A nanobody against a gammaproteobacterial cation transporter

The target was a cation transporter from Gammaproteobacteria, possibly a single domain of it, with the sequence: MNKEPSSPCACSGGNGQQTACASEQASTETTVFHVSNMDCRNEEALVRRTLEGMPGVERLLFDLPQRLLTISHREVSADALEQALNSVGMKAQAFRD

The starting binder was a 121-residue nanobody (VHH): QVQLQESGGGVVGPGGSLRLACAFSGRTFLIAAIAWFRQTPGEERDFVAAIDLPFGDISYGDFVEGRFTITRDNAKNTVNLQMNFLKPEDTADYYCAARLLQRPEGEYSYWGQGTQVTVSS

The two are predicted to dock like this:
């Protein structure tokens, strides 16, 4: 599969000010999980505690009606995130192309 | 499969404005970011602007200098690029591109066919 064309930096920073992508470290990825048994605030709180304790997890976005969890992360793999979620009893499956 | 289609290109005088739109369709739930690039024949593509769809982070290429604004219209599955104070140097083919989930920032898998912007003196 051919690599995507990319510009030098497309990370956040608006108007090009903070264009130092990941401070020359691994680039940020976005992963979305369907978490079939995450249906209330108690499960959301458990997931938040679990993931916020992991180095490399940057941001979390919850959509409880659709049981979706969106994670911005770097230097931690989607597989590691999935394993952490499963270890606390969440049935998480990542969307993959 | 994700499909991208640009519109809104045209010819304007210096200092004018244009609004480009990137309509995305297909498996849009896989899109992590939409970006705009531009290209003059014989040159490499230049990064113009990007918006992260889940988190809303926005970035611009240095040459933009506050003249362009990228926005998202969730109801229409479009990302727009408002271009103001256009200069002859902005003349190029403008492409939108999509980065998928689990791809590093800066890597774009799907591209539109482009829309021409011409700023004539």
């Amino acid at each position: 599969m051919n690599k995507e064309p990319s510009s030098p930096c497309a990370c956040s920073g608006g108007n090009g000010q903070q264009t130092a992508c990941a401070s020359e470290q691994a680039s940020t990825e976005t992963t979305v999980f369907h978490v079939s048994n995450m249906d209330c605030r108690n499960e959301e709180a458990l997931v938040r505690r679990t993931l916020e304790g992991m180095p490399g997890v940057e941001r979390l976005l919850f959509d409880l009606p659709q049981r979706l969890l969106t994670i911005s992360h770097r230097e931690v793999s989607a597989d590691a995130l999935e394993q952490a979620l499963n270890s606390v009893g969440m049935k998480a499956q990542a969307f993959r192309d | 499969q994700v499909q991208l289609q640009e519109s809104g290109g045209g010819v304007v005088g210096p200092g004018g404005s244009l609004r480009l739109a990137c309509a995305f369709s297909g498996r849009t739930f896989l899109i992590a970011a939409i970006a705009w690039f531009r290209q003059t024949p014989g040159e490499e593509r230049d990064f113009v602007a990007a918006i992260d769809l889940p988190f809303g982070d926005i970035s611009y290429g240095d040459f933009v200098e506050g003249r362009f604004t990228i926005t998202r219209d969730n109801a229409k599955n479009t990302v727009n690029l408002q271009m103001n104070f256009l200069k002859p140097e902005d003349t190029a083919d403008y492409y939108c591109a999509a980065r998928l989930l689990q791809r590093p920032e800066g890597e774009y898998s799907y591209w539109g066919q482009g829309t021409q912007v011409t700023v004539s003196s």

All complexes described here were modelled, and every binding outcome is a prediction drawn from them rather than a measurement. Residues are numbered sequentially along each chain, without an antibody numbering scheme.

The site consisted mainly of target strands carrying Glu29 to Val32, Arg59 to Leu61 and Thr70 to Ser72, together with helical Ala78 and loop residues Ser27, Thr28 and Phe95 to Asp97. The starting binder's CDR1 lay against target Phe95 and Asp97, and its CDR2 covered the strands around Arg59 and Thr70. CDR3 formed backbone hydrogen bonds with target Thr28 and Thr30 through Glu105 and Gln102, respectively. Each variant was made from, and compared with, the current lead, initially this design.

(1) R103Q in the binder's CDR3 was predicted to weaken binding greatly. Arg103 had only grazed target Thr28 and Glu29, yet the variant could not be placed reliably on the target. Such marginal contacts did not explain the loss.

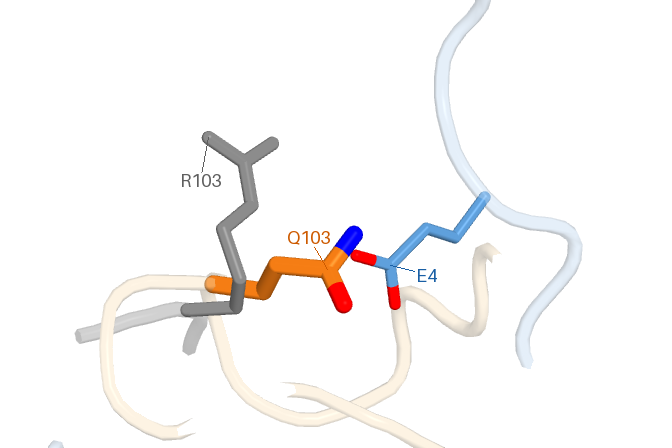
R103Q laid onto the earlier pose near target Glu4, with the old side chain gray, the new one orange and target residues blue. These views use one predicted model apiece and draw its polar contacts as dashes; the text counts only contacts that most of the models share.

(2) With P54Y in CDR2, the binder was expected to bind far better. Pro54 had rested against target Thr70, whereas Tyr54, in a shifted pose, also reached Val32. The broad ring probably covered strand surface beyond the reach of proline. This variant became the current lead.

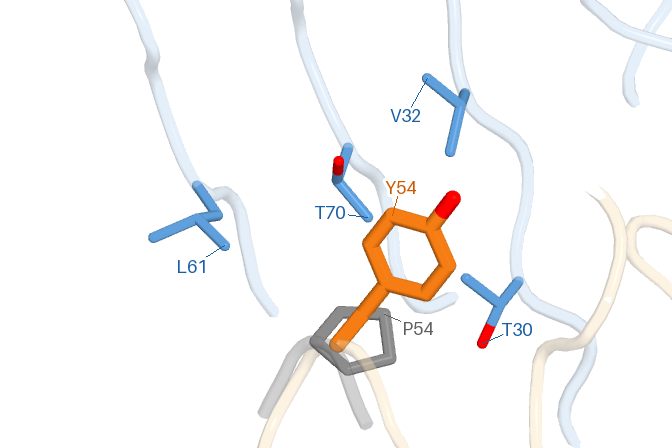
P54Y with target Thr30, Val32, Leu61 and Thr70.

(3) The model suggested that F55Y in CDR2 left affinity far lower than before. Phe55 had nestled against target Arg59, Leu61, Thr70, Ile71 and Ser72, and no dependable pose emerged with tyrosine. This closely fitted patch may have had no room for an added hydroxyl.

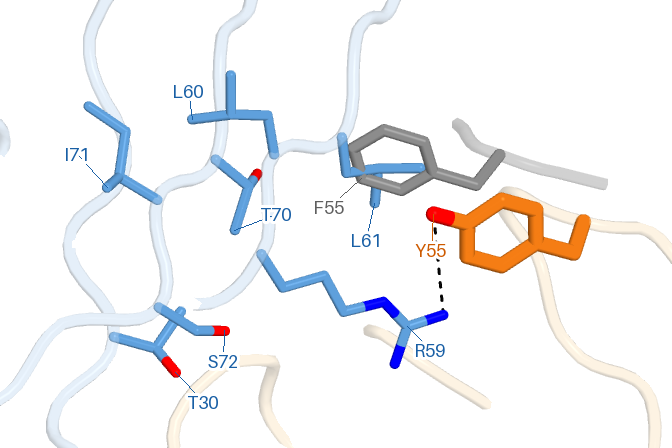
F55Y with target Thr30, Arg59 to Leu61 and Thr70 to Ser72.

(4) R103Q, now alongside Tyr54, was predicted to leave binding about as it was, and was not retained. The pose moved, but Gln103 brushed target Thr28 and Glu29 as arginine had. The mutation's effect thus depended on its background, perhaps because Tyr54 had steadied the complex.

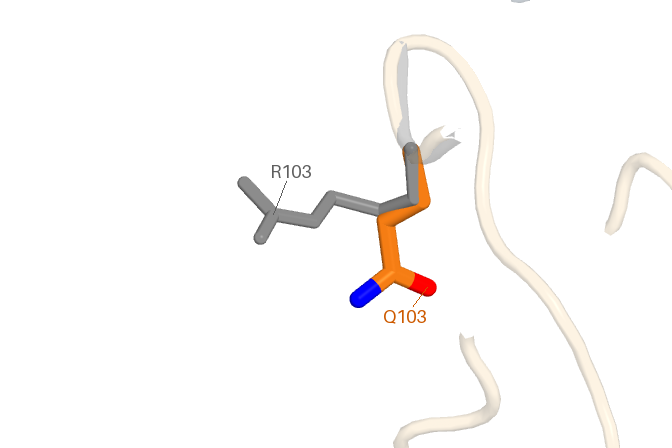
R103Q, with the previous binder laid onto the new pose and no target residue close enough to draw.

(5) With Y54I and R103K in place, the binder was expected to bind much worse. Tyr54 had lain on target Val32 and Thr70, with Arg103 at the fringe, but the variant found no reliable pose. Loss of the ring was the likelier cause, since position 103 had just tolerated glutamine, although neither mutation was tested alone.

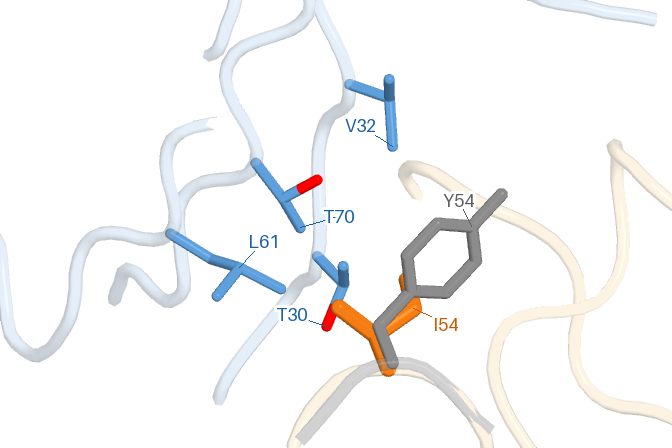
Y54I laid onto the earlier pose, with target Thr30, Val32, Leu61 and Thr70.

(6) The model suggested that D57G in CDR2 lowered affinity sharply. Asp57 had formed a salt bridge with target Arg59, whereas glycine made no lasting contact and the pose shifted. The charge pair probably anchored the loop beside Phe55, and glycine may also have loosened the backbone.

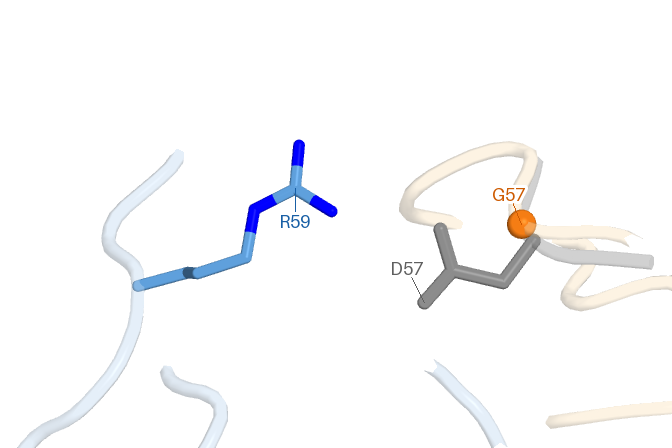
D57G with target Arg59.

(7) L30I in CDR1 was predicted to weaken binding. Isoleucine lay against target Asp97 as leucine had, but the binder moved, gaining a contact between framework Phe47 and target Lys3 and losing the salt bridge from its Arg27 to Asp97. Branching nearer the backbone may have altered how CDR1 sat.

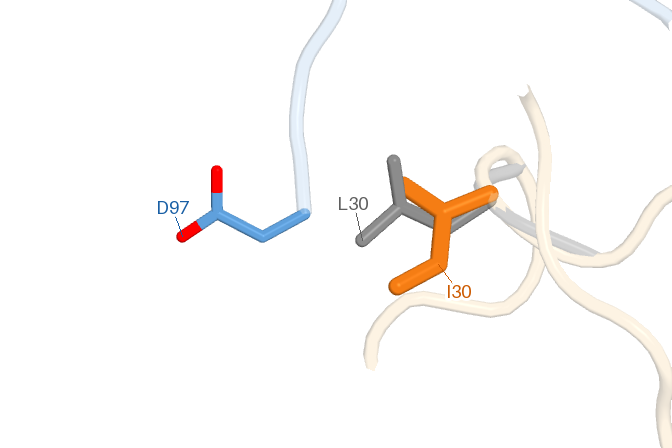
L30I with target Asp97, the previous binder laid onto the new pose.

(8) With A32S in CDR1 and Y54F in CDR2, the binder was expected to bind about equally well, and the current lead stood. In an adjusted pose, Ser32 pressed against target Thr30, which alanine had only skimmed, while Phe54 kept the Val32 and Thr70 contacts and added Thr30. This suggested that the ring at 54 mattered more than its hydroxyl, unless the mutations offset each other.

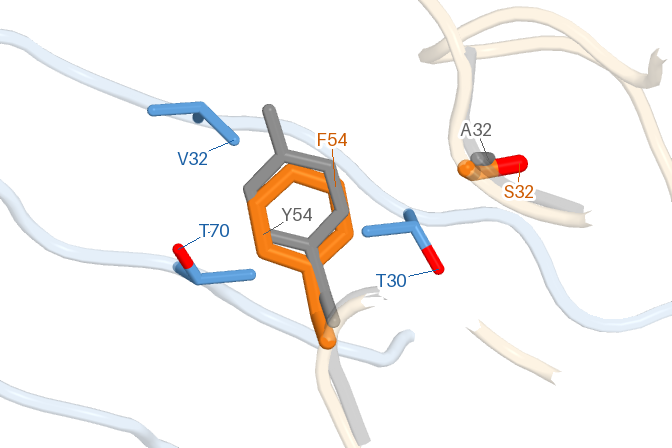
Y54F and A32S with target Thr30, Val32 and Thr70.

(9) The model suggested that R27I in CDR1 left affinity lower than before. The salt bridge from Arg27 to target Asp97 disappeared, isoleucine found no steady partner, and the pose changed. A short nonpolar side chain seemed poorly suited to this polar end of the target.

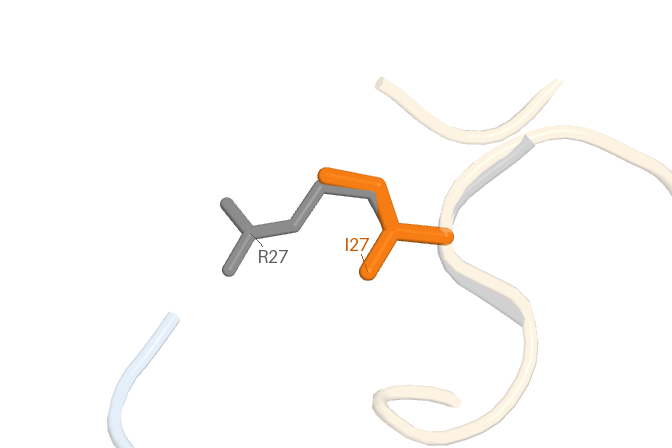
R27I, with the previous binder laid onto the new pose and no target residue within drawing range.

(10) Y54G was predicted to weaken binding severely. Glycine offered no side chain to replace the ring on target Val32 and Thr70, and no credible pose resulted. Lost packing and added flexibility could both have contributed.

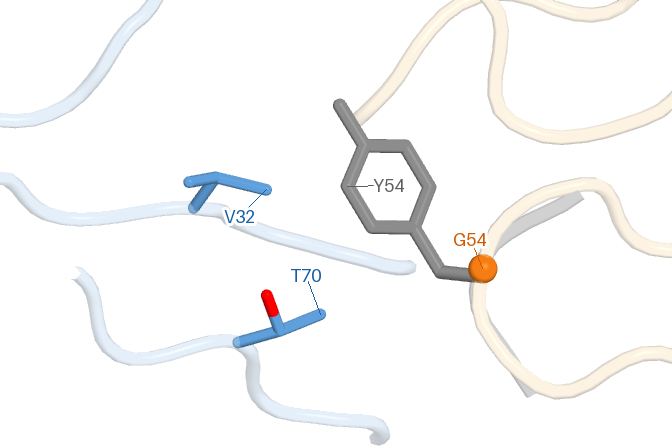
Y54G laid onto the earlier pose, with target Val32 and Thr70.

(11) With F55L in place, the binder was expected to bind far worse, and could not be positioned with confidence. Leucine was still hydrophobic, but probably could not reproduce the flat ring's fit between target Arg59, Leu61 and Thr70 to Ser72.

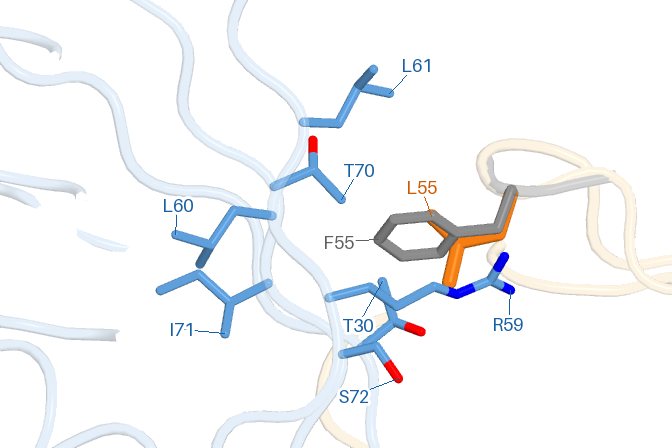
F55L laid onto the earlier pose, with target Thr30, Arg59 to Leu61 and Thr70 to Ser72.

(12) The model suggested that R99D in CDR3 reduced affinity. Arg99 had lightly touched target Thr28 and Thr30, while aspartate held no contact. As the pose shifted, neighbouring Leu100 left target Asp97. The charge reversal may have been unfavourable near that acidic residue.

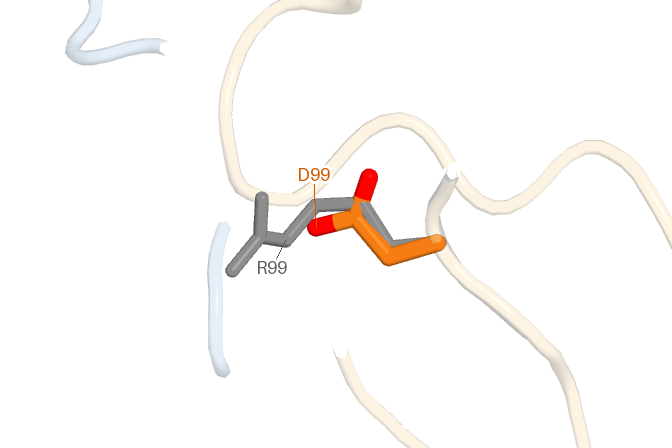
R99D, with the previous binder laid onto the new pose and no target residue near enough to show.

(13) F29L in CDR1 together with R99N was predicted to strengthen binding. Leu29 kept the contact with target Phe95, while Asn99 lost arginine's light touch on Thr28 and Thr30. In the new pose, binder Leu30 and Leu101 also reached Phe95 and Arg27 hydrogen-bonded to the backbone of target Arg96, although Leu100 left Asp97. Fuller packing around Phe95 may explain the gain, which could not be assigned to either mutation. Both entered the current lead.

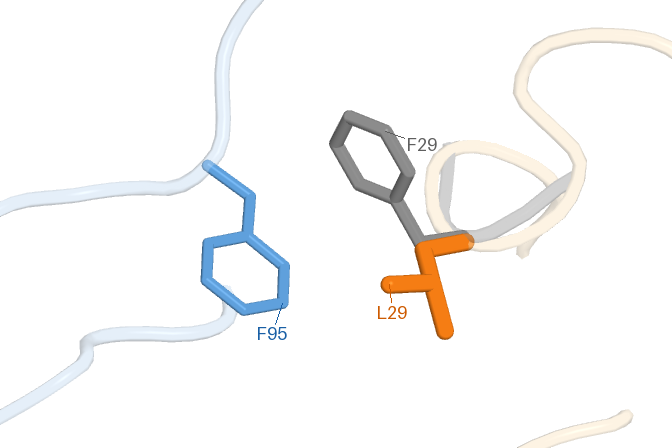
F29L with target Phe95, the previous binder laid onto the new pose.

(14) With L101V in CDR3, the binder was expected to bind better. Leu101 had touched target Thr30, Val32 and Phe95, and valine kept only Thr30. However, binder Ala32 now met Thr30, Tyr54 reached Leu61 and Leu100 regained Asp97, although Arg27 lost its salt bridge. The smaller side chain perhaps let its neighbours settle closer, and it was carried forward.

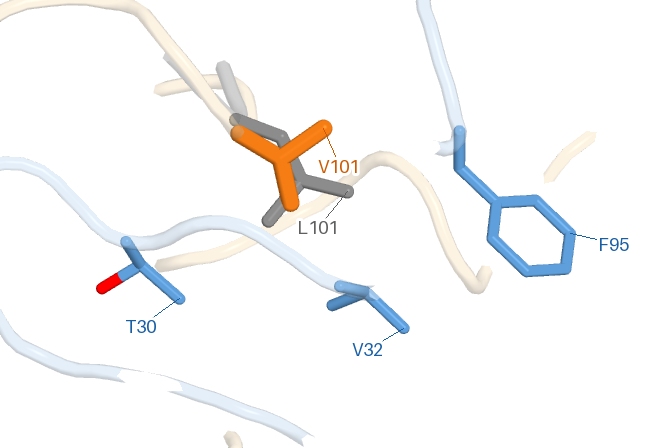
L101V with target Thr30, Val32 and Phe95.

(15) The model suggested that F55T with P104L in CDR3 left affinity far lower, and no trustworthy pose was found. Pro104 had merely skirted target Ser27 to Glu29, whereas Phe55 had covered the patch around Leu61 and Thr70. Removing the ring could have sufficed, though losing proline's rigidity may have contributed.

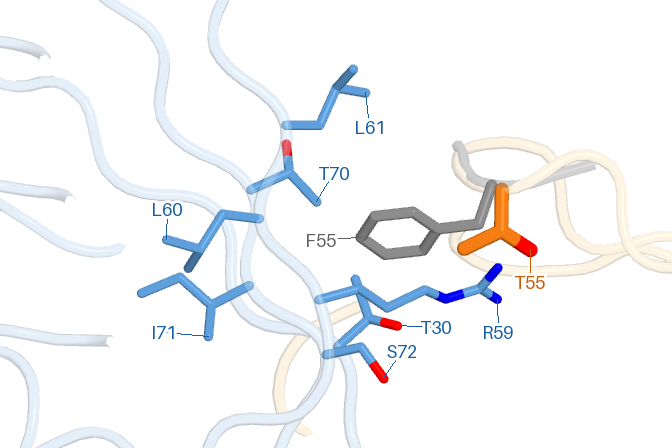
F55T laid onto the earlier pose, with target Thr30, Arg59 to Leu61 and Thr70 to Ser72.

(16) Y110V in CDR3 was predicted to leave binding essentially unchanged, and was not adopted. Valine lost the hydrogen bond from Tyr110 to target Asp97, and binder Leu100 also parted from that residue. Both contacts therefore appeared dispensable here.

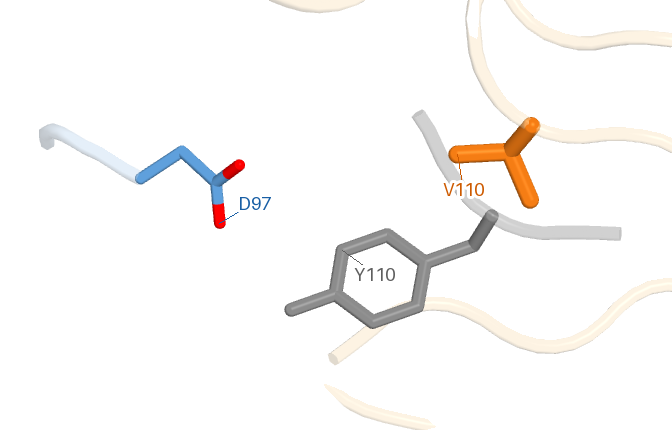
Y110V with target Asp97.

(17) With F55M in place, the binder was expected to bind much worse, and its placement became uncertain. Flexible methionine apparently could not stand in for a rigid ring across target Arg59, Leu61 and Thr70 to Ser72.

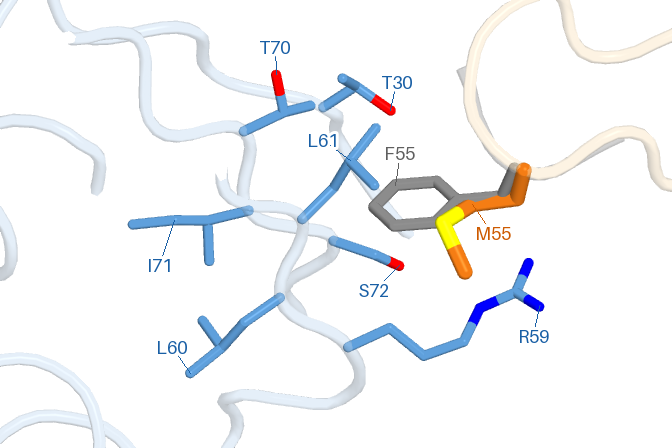
F55M laid onto the earlier pose, with target Thr30, Arg59 to Leu61 and Thr70 to Ser72.

(18) The model suggested that Y54R with V101I lowered affinity greatly. Arg54 kept target Val32 and Thr70 but lost Leu61, while Ile101 extended from Thr30 to Val32 and Phe95. The pose shifted, drawing binder Leu30 off Phe95 and Arg96, and Ala32 off Thr30. A charge on largely nonpolar surface, renewed bulk at 101, or both could have been responsible.

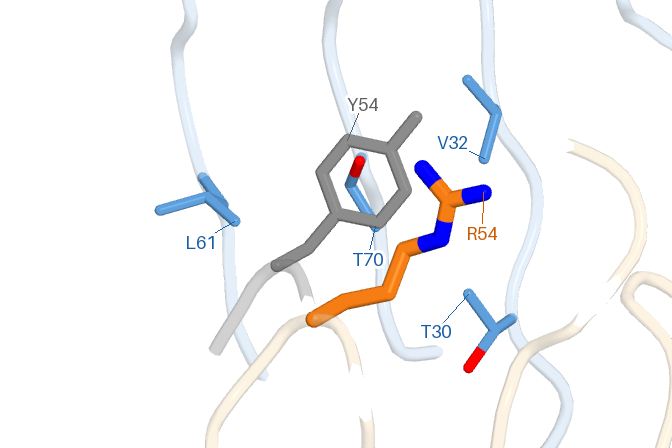
Y54R with target Thr30, Val32, Leu61 and Thr70.

(19) Y54L with E105R in CDR3 was predicted to weaken binding greatly. Leu54 touched target Thr30 and Thr70 but not Val32 or Leu61, and binder Ala32 and Val101 lost Thr30 as the pose moved. Arg105 preserved glutamate's packing and backbone hydrogen bond with target Thr28. The contacts thus pointed towards the missing ring, without excluding an effect of the charge reversal.

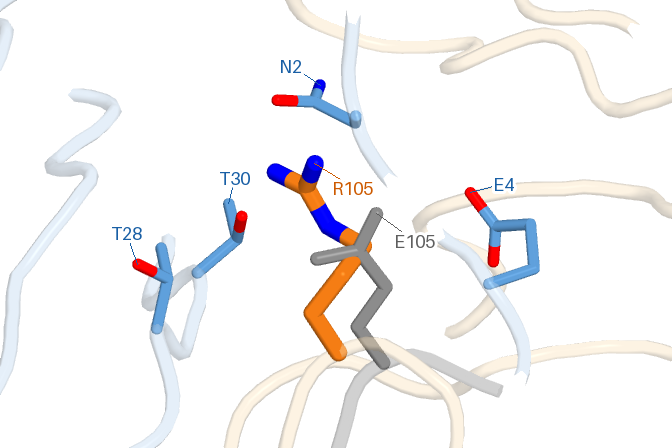
E105R with target Asn2, Glu4, Thr28 and Thr30.

The best design overall was variant 14, carrying F29L, P54Y, R99N and L101V. It had a confidently modelled interface and was predicted to bind far better than the starting nanobody.

Its sequence was: QVQLQESGGGVVGPGGSLRLACAFSGRTLLIAAIAWFRQTPGEERDFVAAIDLYFGDISYGDFVEGRFTITRDNAKNTVNLQMNFLKPEDTADYYCAANLVQRPEGEYSYWGQGTQVTVSS

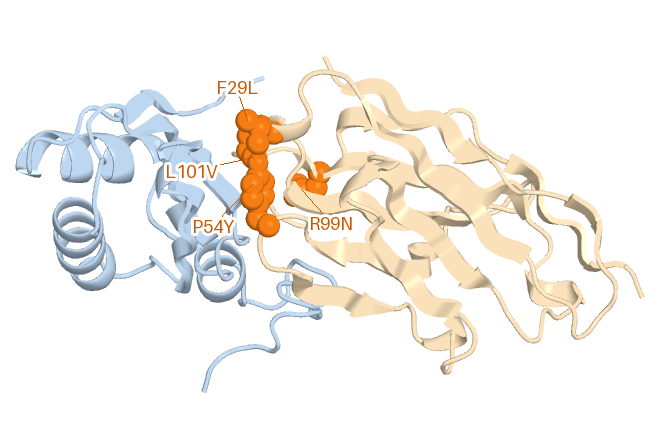
The final complex, with the target pale blue, the binder pale orange and side chains that differ from the start as orange spheres.

Taken together, the predictions favoured a CDR2 with adjacent aromatic rings and an acidic partner for target Arg59. Binder position 54 suited tyrosine, or apparently phenylalanine, over target Val32 and Thr70. Position 55 tolerated no tested substitute for phenylalanine against the patch around Leu61, and Asp57 supplied the salt bridge. In CDR1, the preferred arrangement placed Leu29 and Leu30 against target Phe95, with Arg27 reaching the polar groups beside it. In CDR3, it combined a compact Val101 on target Thr30 with backbone hydrogen bonds from Gln102 and Glu105 to Thr30 and Thr28. Gln102, which also hydrogen-bonded to target Phe95 and Arg96, was never varied. Positions 103 and 110 appeared more permissive in designs containing Tyr54. The predictions argued against non-aromatic residues at 54, even conservative changes at 55, glycine at 57, isoleucine at 27 or 30, and aspartate at 99.